Engineer: The target is a PBS lyase from Methanomicrobiales, possibly just one domain of it: MPTKIQRGDEMPKASPEKERIEYLISLLRVSDIDTRWRAARTLAGLGDIALSPLLSRVYDDDDNVRLLSIWALGRMGDLRAADAVSRCRDDDNHFVKMASEGAVSRLSR

The starting binder is a nanobody: QVQLQESGGGLVQPGGSLRLSCAASGTSLSLFAMGWYRQAPGKERELVASIDMDGRTKYAESVEGRFTISRDNVKNTLYLQMNSLKPEDTAMYYCRDVVENSWGQGTQVTVSS

Predicted starting complex, target first:
């Protein structure tokens, strides 16, 4: 028996906050340097609501997304990120490793 | 507390060259994400050239092929080599730490016959 699909039969919509965070994360890979770093600073300033989203991005395929997410987690200063950013010191990318060292240092304060 | 100081501006003839320097002092890993911006009279400040932490560079279309951004991490200095200068390049040029959103005071470049 085929499943009937009605006009309102959709996945629940993401909250405005979740949509905003997803948009900011999408900006971390764009070519415009101002846009990337403004997004990273904004994410770091959002605090708790950005923690899990940023943590999910420290292993992204895109080097810039990893680098900026790690930087934002260190800037945010939430100790719940400490183990994740510490593991990123093993990243193959030299600049991601540098960001990881910096984030570990900030979180140790 | 990074401090940025631009130098190397001046008066030059069309077709000439200048090299701008931006010396950074204080502690900052953010020197790896830097940019040169300019503001001509009556216009908004615009990006001229940038270099991100991953070494990727980007240039405004109006300067591509003529300007080159580079950095010397040992000297803690950002450079902008400007060749084939044109009157429309006349502006105040600013160095910026893009990570921390910090600006230098600027150096004037004037291209005139």
């Amino acid at each position: 028996m085929p499943t009937k699909i009605q006009r309102g039969d959709e996945m629940p919509k993401a909250s405005p906050e979740k949509e905003r965070i997803e948009y900011l994360i999408s900006l971390l890979r764009v070519s415009d340097i101002d846009t990337r770093w403004r997004a990273a600073r904004t994410l770091a300033g959002l605090g708790d609501i950005a923690l899990s989203p940023l943590l999910s991005r420290v292993y992204d395929d895109d080097d810039n997304v990893r680098l900026l997410s790690i930087w934002a987690l260190g800037r945010m200063g939430d100790l719940r990120a400490a183990d994740a950013v510490s593991r990123c010191r093993d990243d193959d990318n030299h600049f991601v490793k540098m960001a990881s060292e910096g984030a570990v240092s900030r979180l140790s304060r | 507390q990074v401090q940025l100081q631009e130098s190397g501006g001046g008066l030059v003839q069309p077709g000439g060259s200048l090299r701008l320097s931006c010396a950074a002092s204080g502690t900052s890993l953010s020197l790896f994400a830097m940019g040169w911006y300019r503001q001509a009279p009556g216009k908004e400040r615009e990006l001229v050239a940038s270099i991100d932490m991953d070494g990727r560079t980007k240039y405004a279309e109006s300067v591509e092929g003529r300007f080159t951004i580079s950095r010397d991490n040992v000297k803690n200095t950002l450079y902008l080599q400007m060749n084939s200068l044109k009157p429309e390049d006349t502006a105040m040029y600013y160095c910026r730490d893009v990570v921390e959103n910090s600006w230098g005071q600027g150096t004037q470049v004037t291209v005139s016959s």

How does it sit?

Analyst: It lies on a mostly helical patch. With each chain numbered sequentially, not by an antibody scheme, the binder's Ala33, Val98 and Val99 cover the target's Trp37, with Ile33 and Trp71 alongside. Binder Asp52, Arg96 and Glu100 form salt bridges with target Arg36, Asp34 and Arg75, respectively. All structures and binding effects here come from computation, not measurement.

Engineer: In CDR2, binder Met53 rests against target Leu67. What does Met53 to His do?

Analyst: Predicted binding is improved, and this becomes the running best. His53 keeps the Leu67 contact, reaches target Phe95 and hydrogen-bonds to target Asn64. A flat, partly polar ring probably suits that mixed surface.

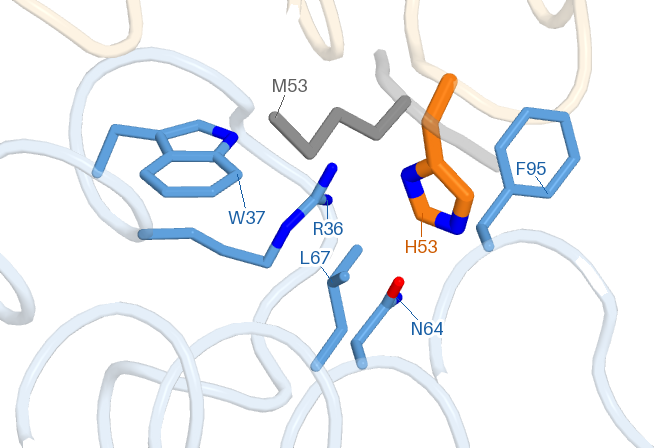
Met53 to His near target Asn64, Leu67 and Phe95, with the old side chain gray, the new one orange and target residues blue. Dashes in these pictures mark polar contacts in a single prediction; the discussion ignores those that don't recur across predictions.

Engineer: In CDR3, binder Arg96 pairs with target Asp34 but lies near the like charge of target Arg41. How about Arg96 to Met?

Analyst: It is expected to hurt badly. No reliable binding arrangement emerges, suggesting that the salt bridge outweighs any repulsion.

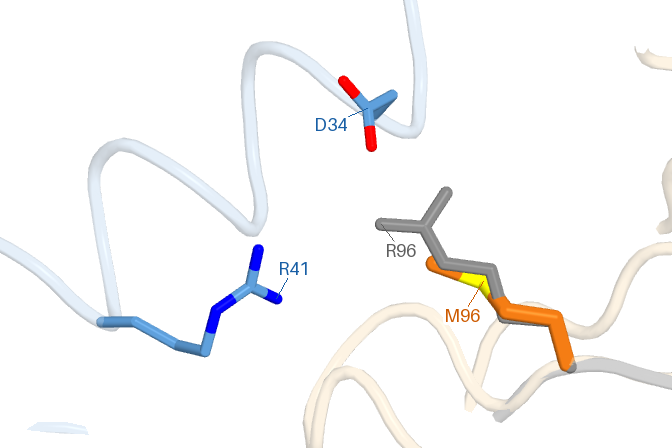
Arg96 to Met, overlaid on the earlier pose, with target Asp34 and Arg41.

Engineer: Binder Val99, in the same loop, touches target Trp37 and Trp71, and its backbone hydrogen-bonds to target Arg41. And Val99 to Arg?

Analyst: The modelled interaction gets much weaker, and the nanobody's placement becomes uncertain. A long, charged side chain probably fits poorly between these tryptophans and so near Arg41.

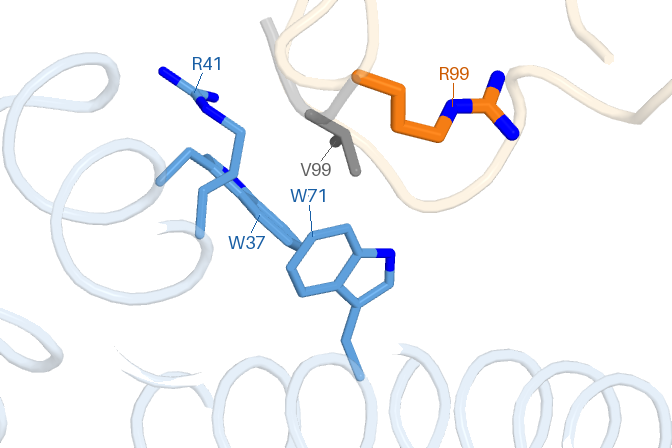
Val99 to Arg, overlaid on the earlier pose, with target Trp37, Arg41 and Trp71.

Engineer: Suppose Ile51 to Val accompanies Arg96 to Met. Binder Ile51, in CDR2, grazes target Ile33, while Arg96 bridges to target Asp34.

Analyst: The predicted effect is strongly negative. Val51 still grazes Ile33, but Met96 finds no lasting partner. The nanobody shifts, and its Phe32 and Ala33 lose hydrophobic contacts. Met96 is damaging alone, so it is the likely cause.

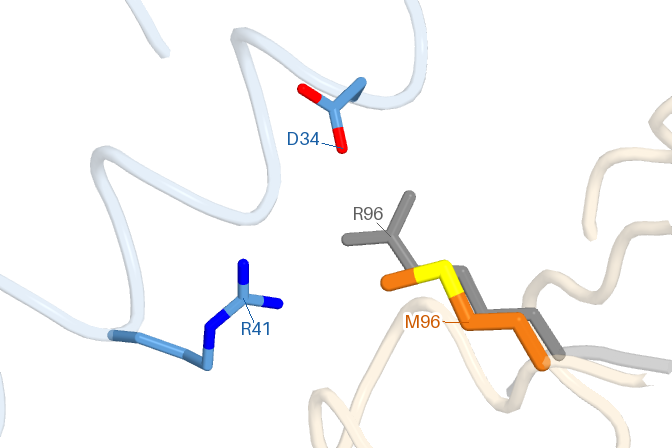
Arg96 to Met, with target Asp34 and Arg41.

Engineer: Binder Ser50, in CDR2, sits against target Ile33. What happens with Ser50 to Arg?

Analyst: Predicted binding is greatly reduced. The nanobody adopts a different pose, where Arg50 pairs with target Glu19. The original site may be too tight or too positive for arginine, and a salt bridge elsewhere doesn't compensate.

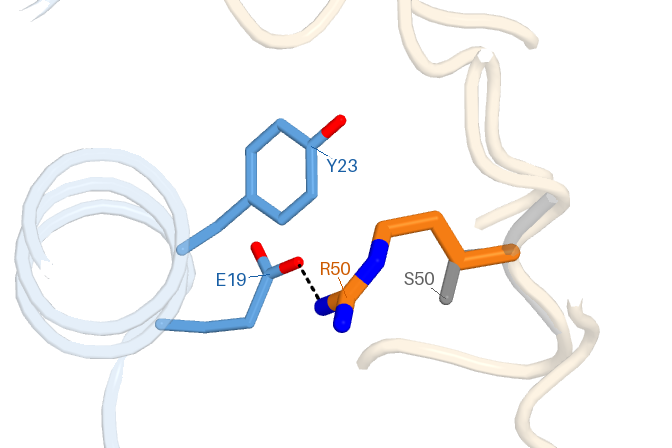
Ser50 to Arg, with the old binder overlaid on the new pose, near target Glu19 and Tyr23.

Engineer: Take Ser28 to Val with Val98 to Tyr. Binder Ser28, in CDR1, has no persistent contact. Val98, in CDR3, touches target Trp37, with a backbone hydrogen bond to target Arg41.

Analyst: The pair is expected to help, and both replacements enter the running best. Tyr98 keeps that bond and spreads across target Ile33, Asp34 and Trp37, while Val28 stays off the target. Binder Ala33 loses its packing, and His53 its bond to target Asn64. The ring's broader coverage is a plausible explanation, but this design doesn't separate the replacements.

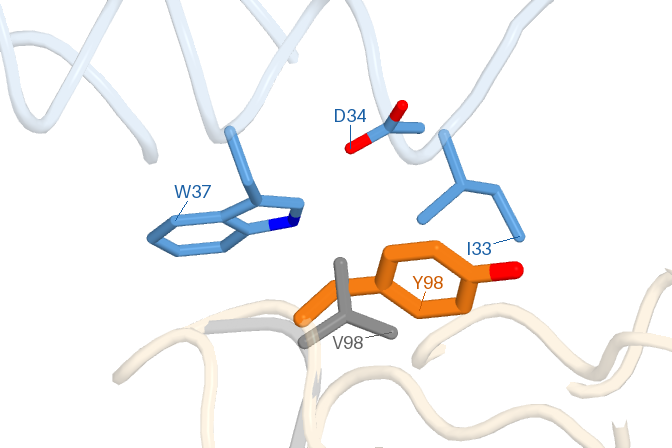
Val98 to Tyr, with target Ile33, Asp34 and Trp37.

Engineer: Binder Arg56, in CDR2, is close to target Arg36, another positive charge, and Tyr98 covers target Ile33, Asp34 and Trp37. What about Arg56 to Asn with Tyr98 to Arg?

Analyst: The modelled interaction gets far weaker, with no dependable pose. Losing the aromatic ring could explain it, and any benefit from relieving the repulsion at position 56 can't be judged.

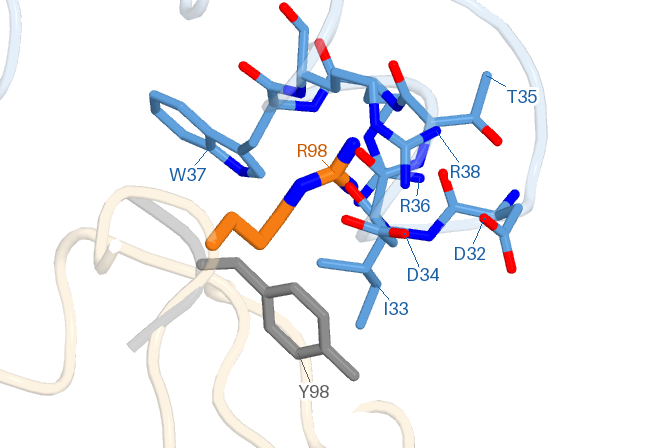
Tyr98 to Arg, overlaid on the earlier pose, near target Ile33, Asp34, Trp37 and Arg38.

Engineer: In the running best, binder Ser50 only brushes target Ile33. How does Ser50 to Asp fare?

Analyst: The predicted effect is positive, so Asp50 is carried forward. It packs more fully against Ile33. No salt bridge appears, though a modestly sized acid may suit this arginine-rich face.

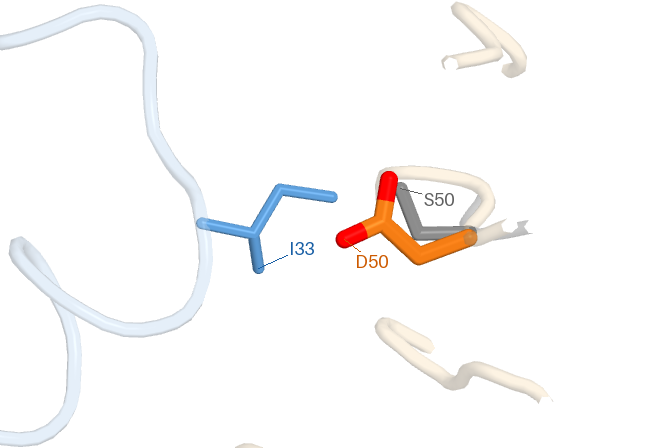
Ser50 to Asp, with target Ile33.

Engineer: Binder His53 now lies against target Leu67 and Phe95. What does His53 to Ile give?

Analyst: Predicted binding is reduced. Ile53 touches the same residues, and binder Ala33 and Asp54 even gain contacts, so the contacts don't explain the drop. The flat ring may simply fit better than a branched chain.

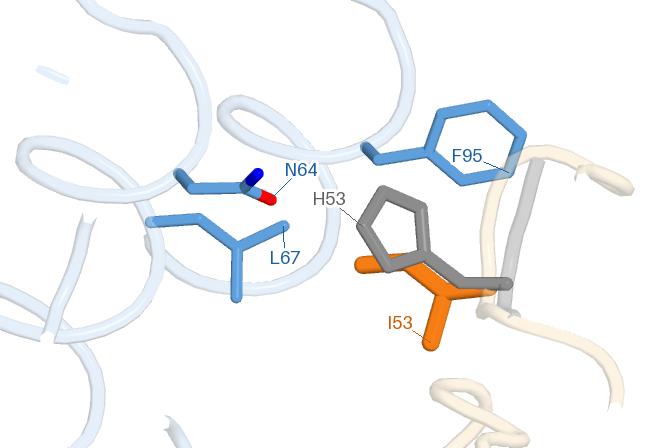
His53 to Ile, with target Asn64, Leu67 and Phe95.

Engineer: And Ser30 to Leu with His53 to Val? Binder Ser30, in CDR1, skims target Met98, and His53 meets target Leu67 and Phe95.

Analyst: That is expected to hurt, so the running best stands. Leu30 only skims target Met98 and Gly102, and Val53 keeps Phe95 but loses Leu67, while other binder residues gain some packing. Shortening position 53 may be the cost, although Leu30 could contribute.

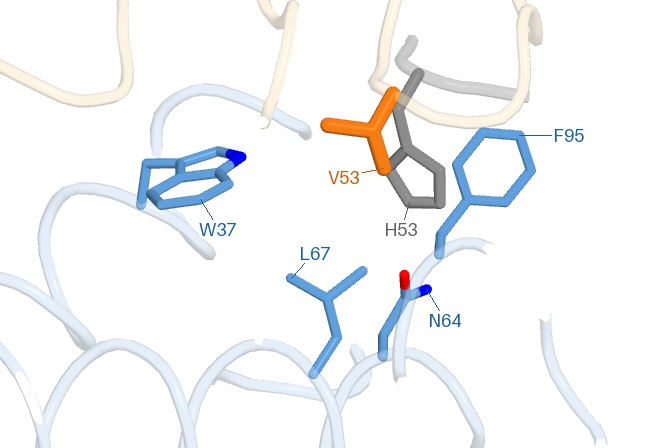
His53 to Val, with target Trp37, Asn64, Leu67 and Phe95.

Engineer: Binder Asp50 touches target Ile33, and Arg96 pairs with target Asp34 near Arg38 and Arg41. What follows from Asp50 to Phe with Arg96 to Tyr?

Analyst: The predicted effect is heavily negative, and the complex has no trustworthy arrangement. Removing the Asp34 salt bridge may be enough, as with Met96, so Phe50's share is unknown.

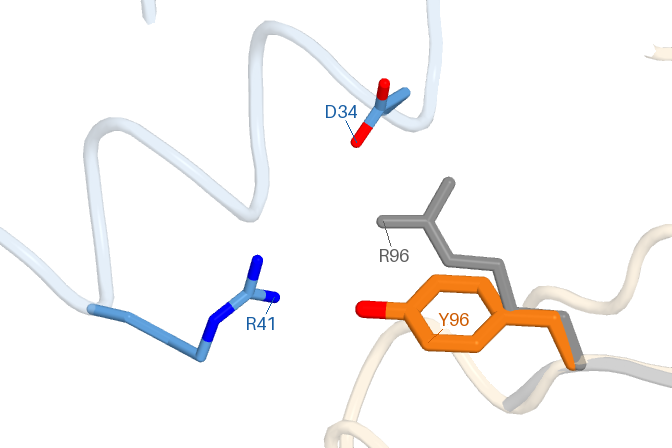
Arg96 to Tyr, overlaid on the earlier pose, with target Asp34 and Arg41.

Engineer: Consider Asp50 to Ser with Tyr98 to Ile. Both binder residues contact target Ile33, and Tyr98 also covers target Asp34 and Trp37.

Analyst: Predicted binding is sharply reduced. Ser50 hardly reaches Ile33, and Ile98 keeps Ile33 and Trp37 but loses Asp34. Extra packing by binder Phe32 doesn't rescue it. Serine undoes an earlier gain, and losing the ring probably adds to the damage.

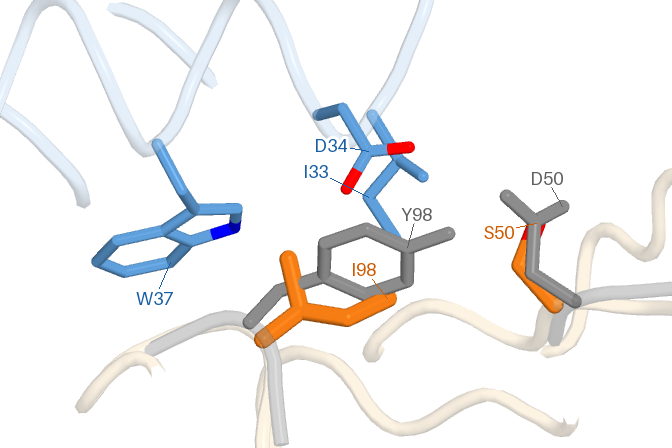
Tyr98 to Ile and Asp50 to Ser, with target Ile33, Asp34 and Trp37.

Engineer: In CDR2, binder Asp52 packs against target Ile33 and bridges to target Arg36. What about Asp52 to Glu?

Analyst: The modelled interaction gets weaker. Glu52 keeps both contacts, so the cause isn't evident. Its extra methylene may make the fit more strained.

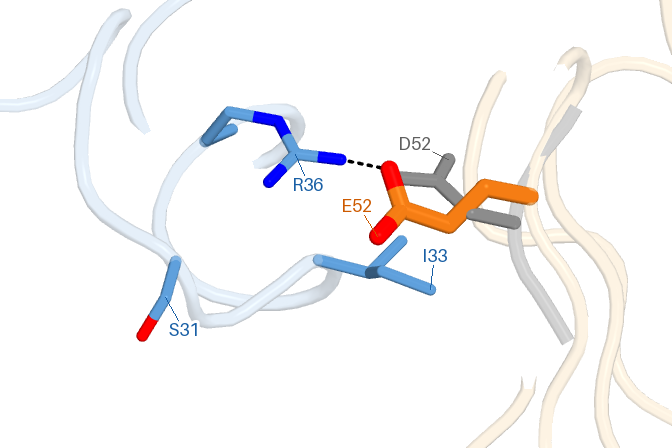
Asp52 to Glu, with target Ser31, Ile33 and Arg36.

Engineer: What does Tyr98 to Arg do alone, in place of the binder's ring over target Ile33, Asp34 and Trp37?

Analyst: It is expected to hurt severely, leaving no convincing pose. Arginine likely replaces the ring's packing poorly while adding positive charge near target Arg38 and Arg41.

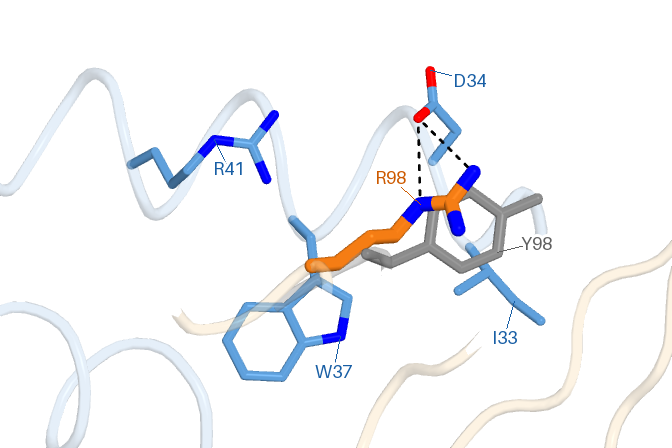
Tyr98 to Arg, overlaid on the earlier pose, with target Ile33, Asp34, Trp37 and Arg41.

Engineer: Binder Val28 has no regular partner on the target. How about Val28 to Tyr?

Analyst: Predicted binding is essentially unchanged, and Val28 stays. Tyr28 lightly touches target Ser105 and Arg106, and binder Phe32 gains some packing. This position seems too peripheral to matter much.

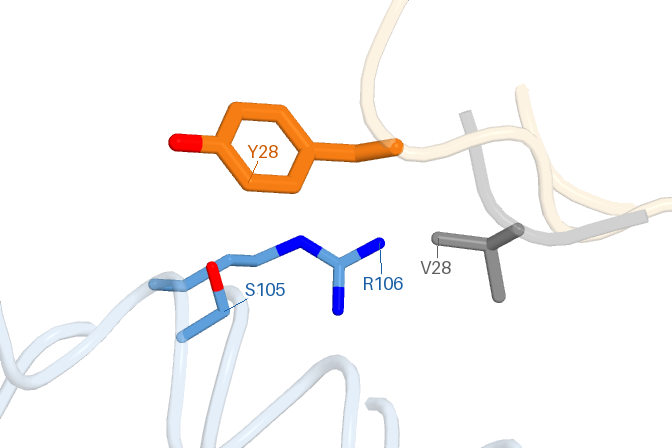
Val28 to Tyr, with the old binder overlaid on the new pose, near target Ser105 and Arg106.

Engineer: What of Asp52 to Phe, where the binder's acid meets target Ile33 and Arg36?

Analyst: The modelled interaction gets much weaker. Phe52 packs against both, but the salt bridge is gone and binder Asp50 loses Ile33. Together with Glu52, this suggests the position needs both negative charge and short reach.

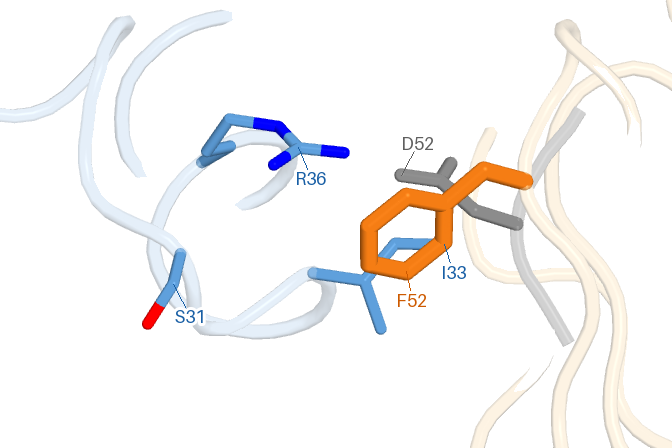
Asp52 to Phe, with target Ser31, Ile33 and Arg36.

Engineer: And His53 to Tyr with Tyr98 to Arg? Binder His53 contacts target Leu67 and Phe95, and Tyr98 spans target Ile33, Asp34 and Trp37.

Analyst: The predicted effect is strongly negative. Tyr53 keeps the packing and hydrogen-bonds to target Asn64. Arg98 keeps the old contacts and adds a salt bridge to Asp34, and further hydrogen bonds appear elsewhere. These contacts don't account for the result, but Arg98 is damaging alone and is the likely culprit. Tyr53's own effect remains open.

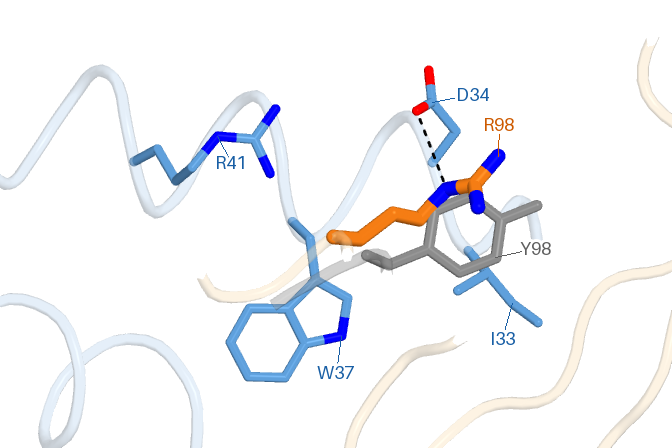
Tyr98 to Arg, with target Ile33, Asp34, Trp37 and Arg41.

Engineer: Which design comes out best overall?

Analyst: The one carrying Ser28 to Val, Ser50 to Asp, Met53 to His and Val98 to Tyr. Its predicted binding is greatly improved over the start, and its interface is modelled with confidence. Its sequence is: QVQLQESGGGLVQPGGSLRLSCAASGTVLSLFAMGWYRQAPGKERELVADIDHDGRTKYAESVEGRFTISRDNVKNTLYLQMNSLKPEDTAMYYCRDYVENSWGQGTQVTVSS

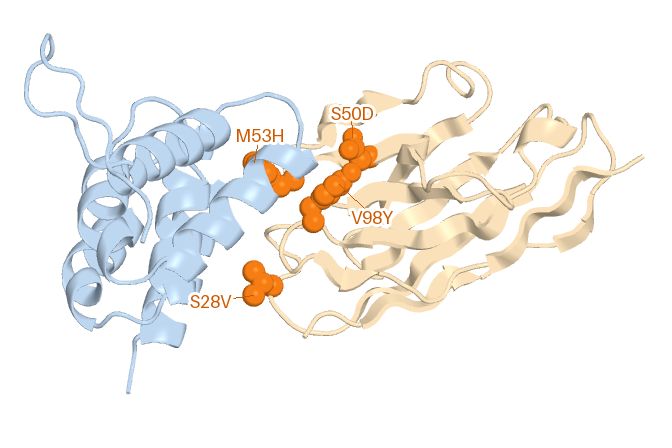
The whole final complex, with the target pale blue, the binder pale orange and side chains that differ from the start as orange spheres.

Engineer: So what does this target want from a binder?

Analyst: The predictions favor hydrophobic cover over the target's Ile33 and Trp37, with matched charges around it. On the binder, that means tyrosine at 98, valine at 99 against target Trp37 and Trp71, arginine at 96 for target Asp34, and aspartate at 52 for target Arg36. They also favor aspartate at 50 beside target Ile33, and histidine at 53 against target Leu67 and Phe95. Binder Lys58 and Glu100 pair with target Asp32 and Arg75, though neither is varied here, and position 28 looks tolerant.

They argue against arginine at binder positions 50, 98 or 99, removing the charge at 52 or 96, lengthening the acid at 52, and branched aliphatic side chains at 53. Extra contacts alone don't reliably make the modelled interaction stronger.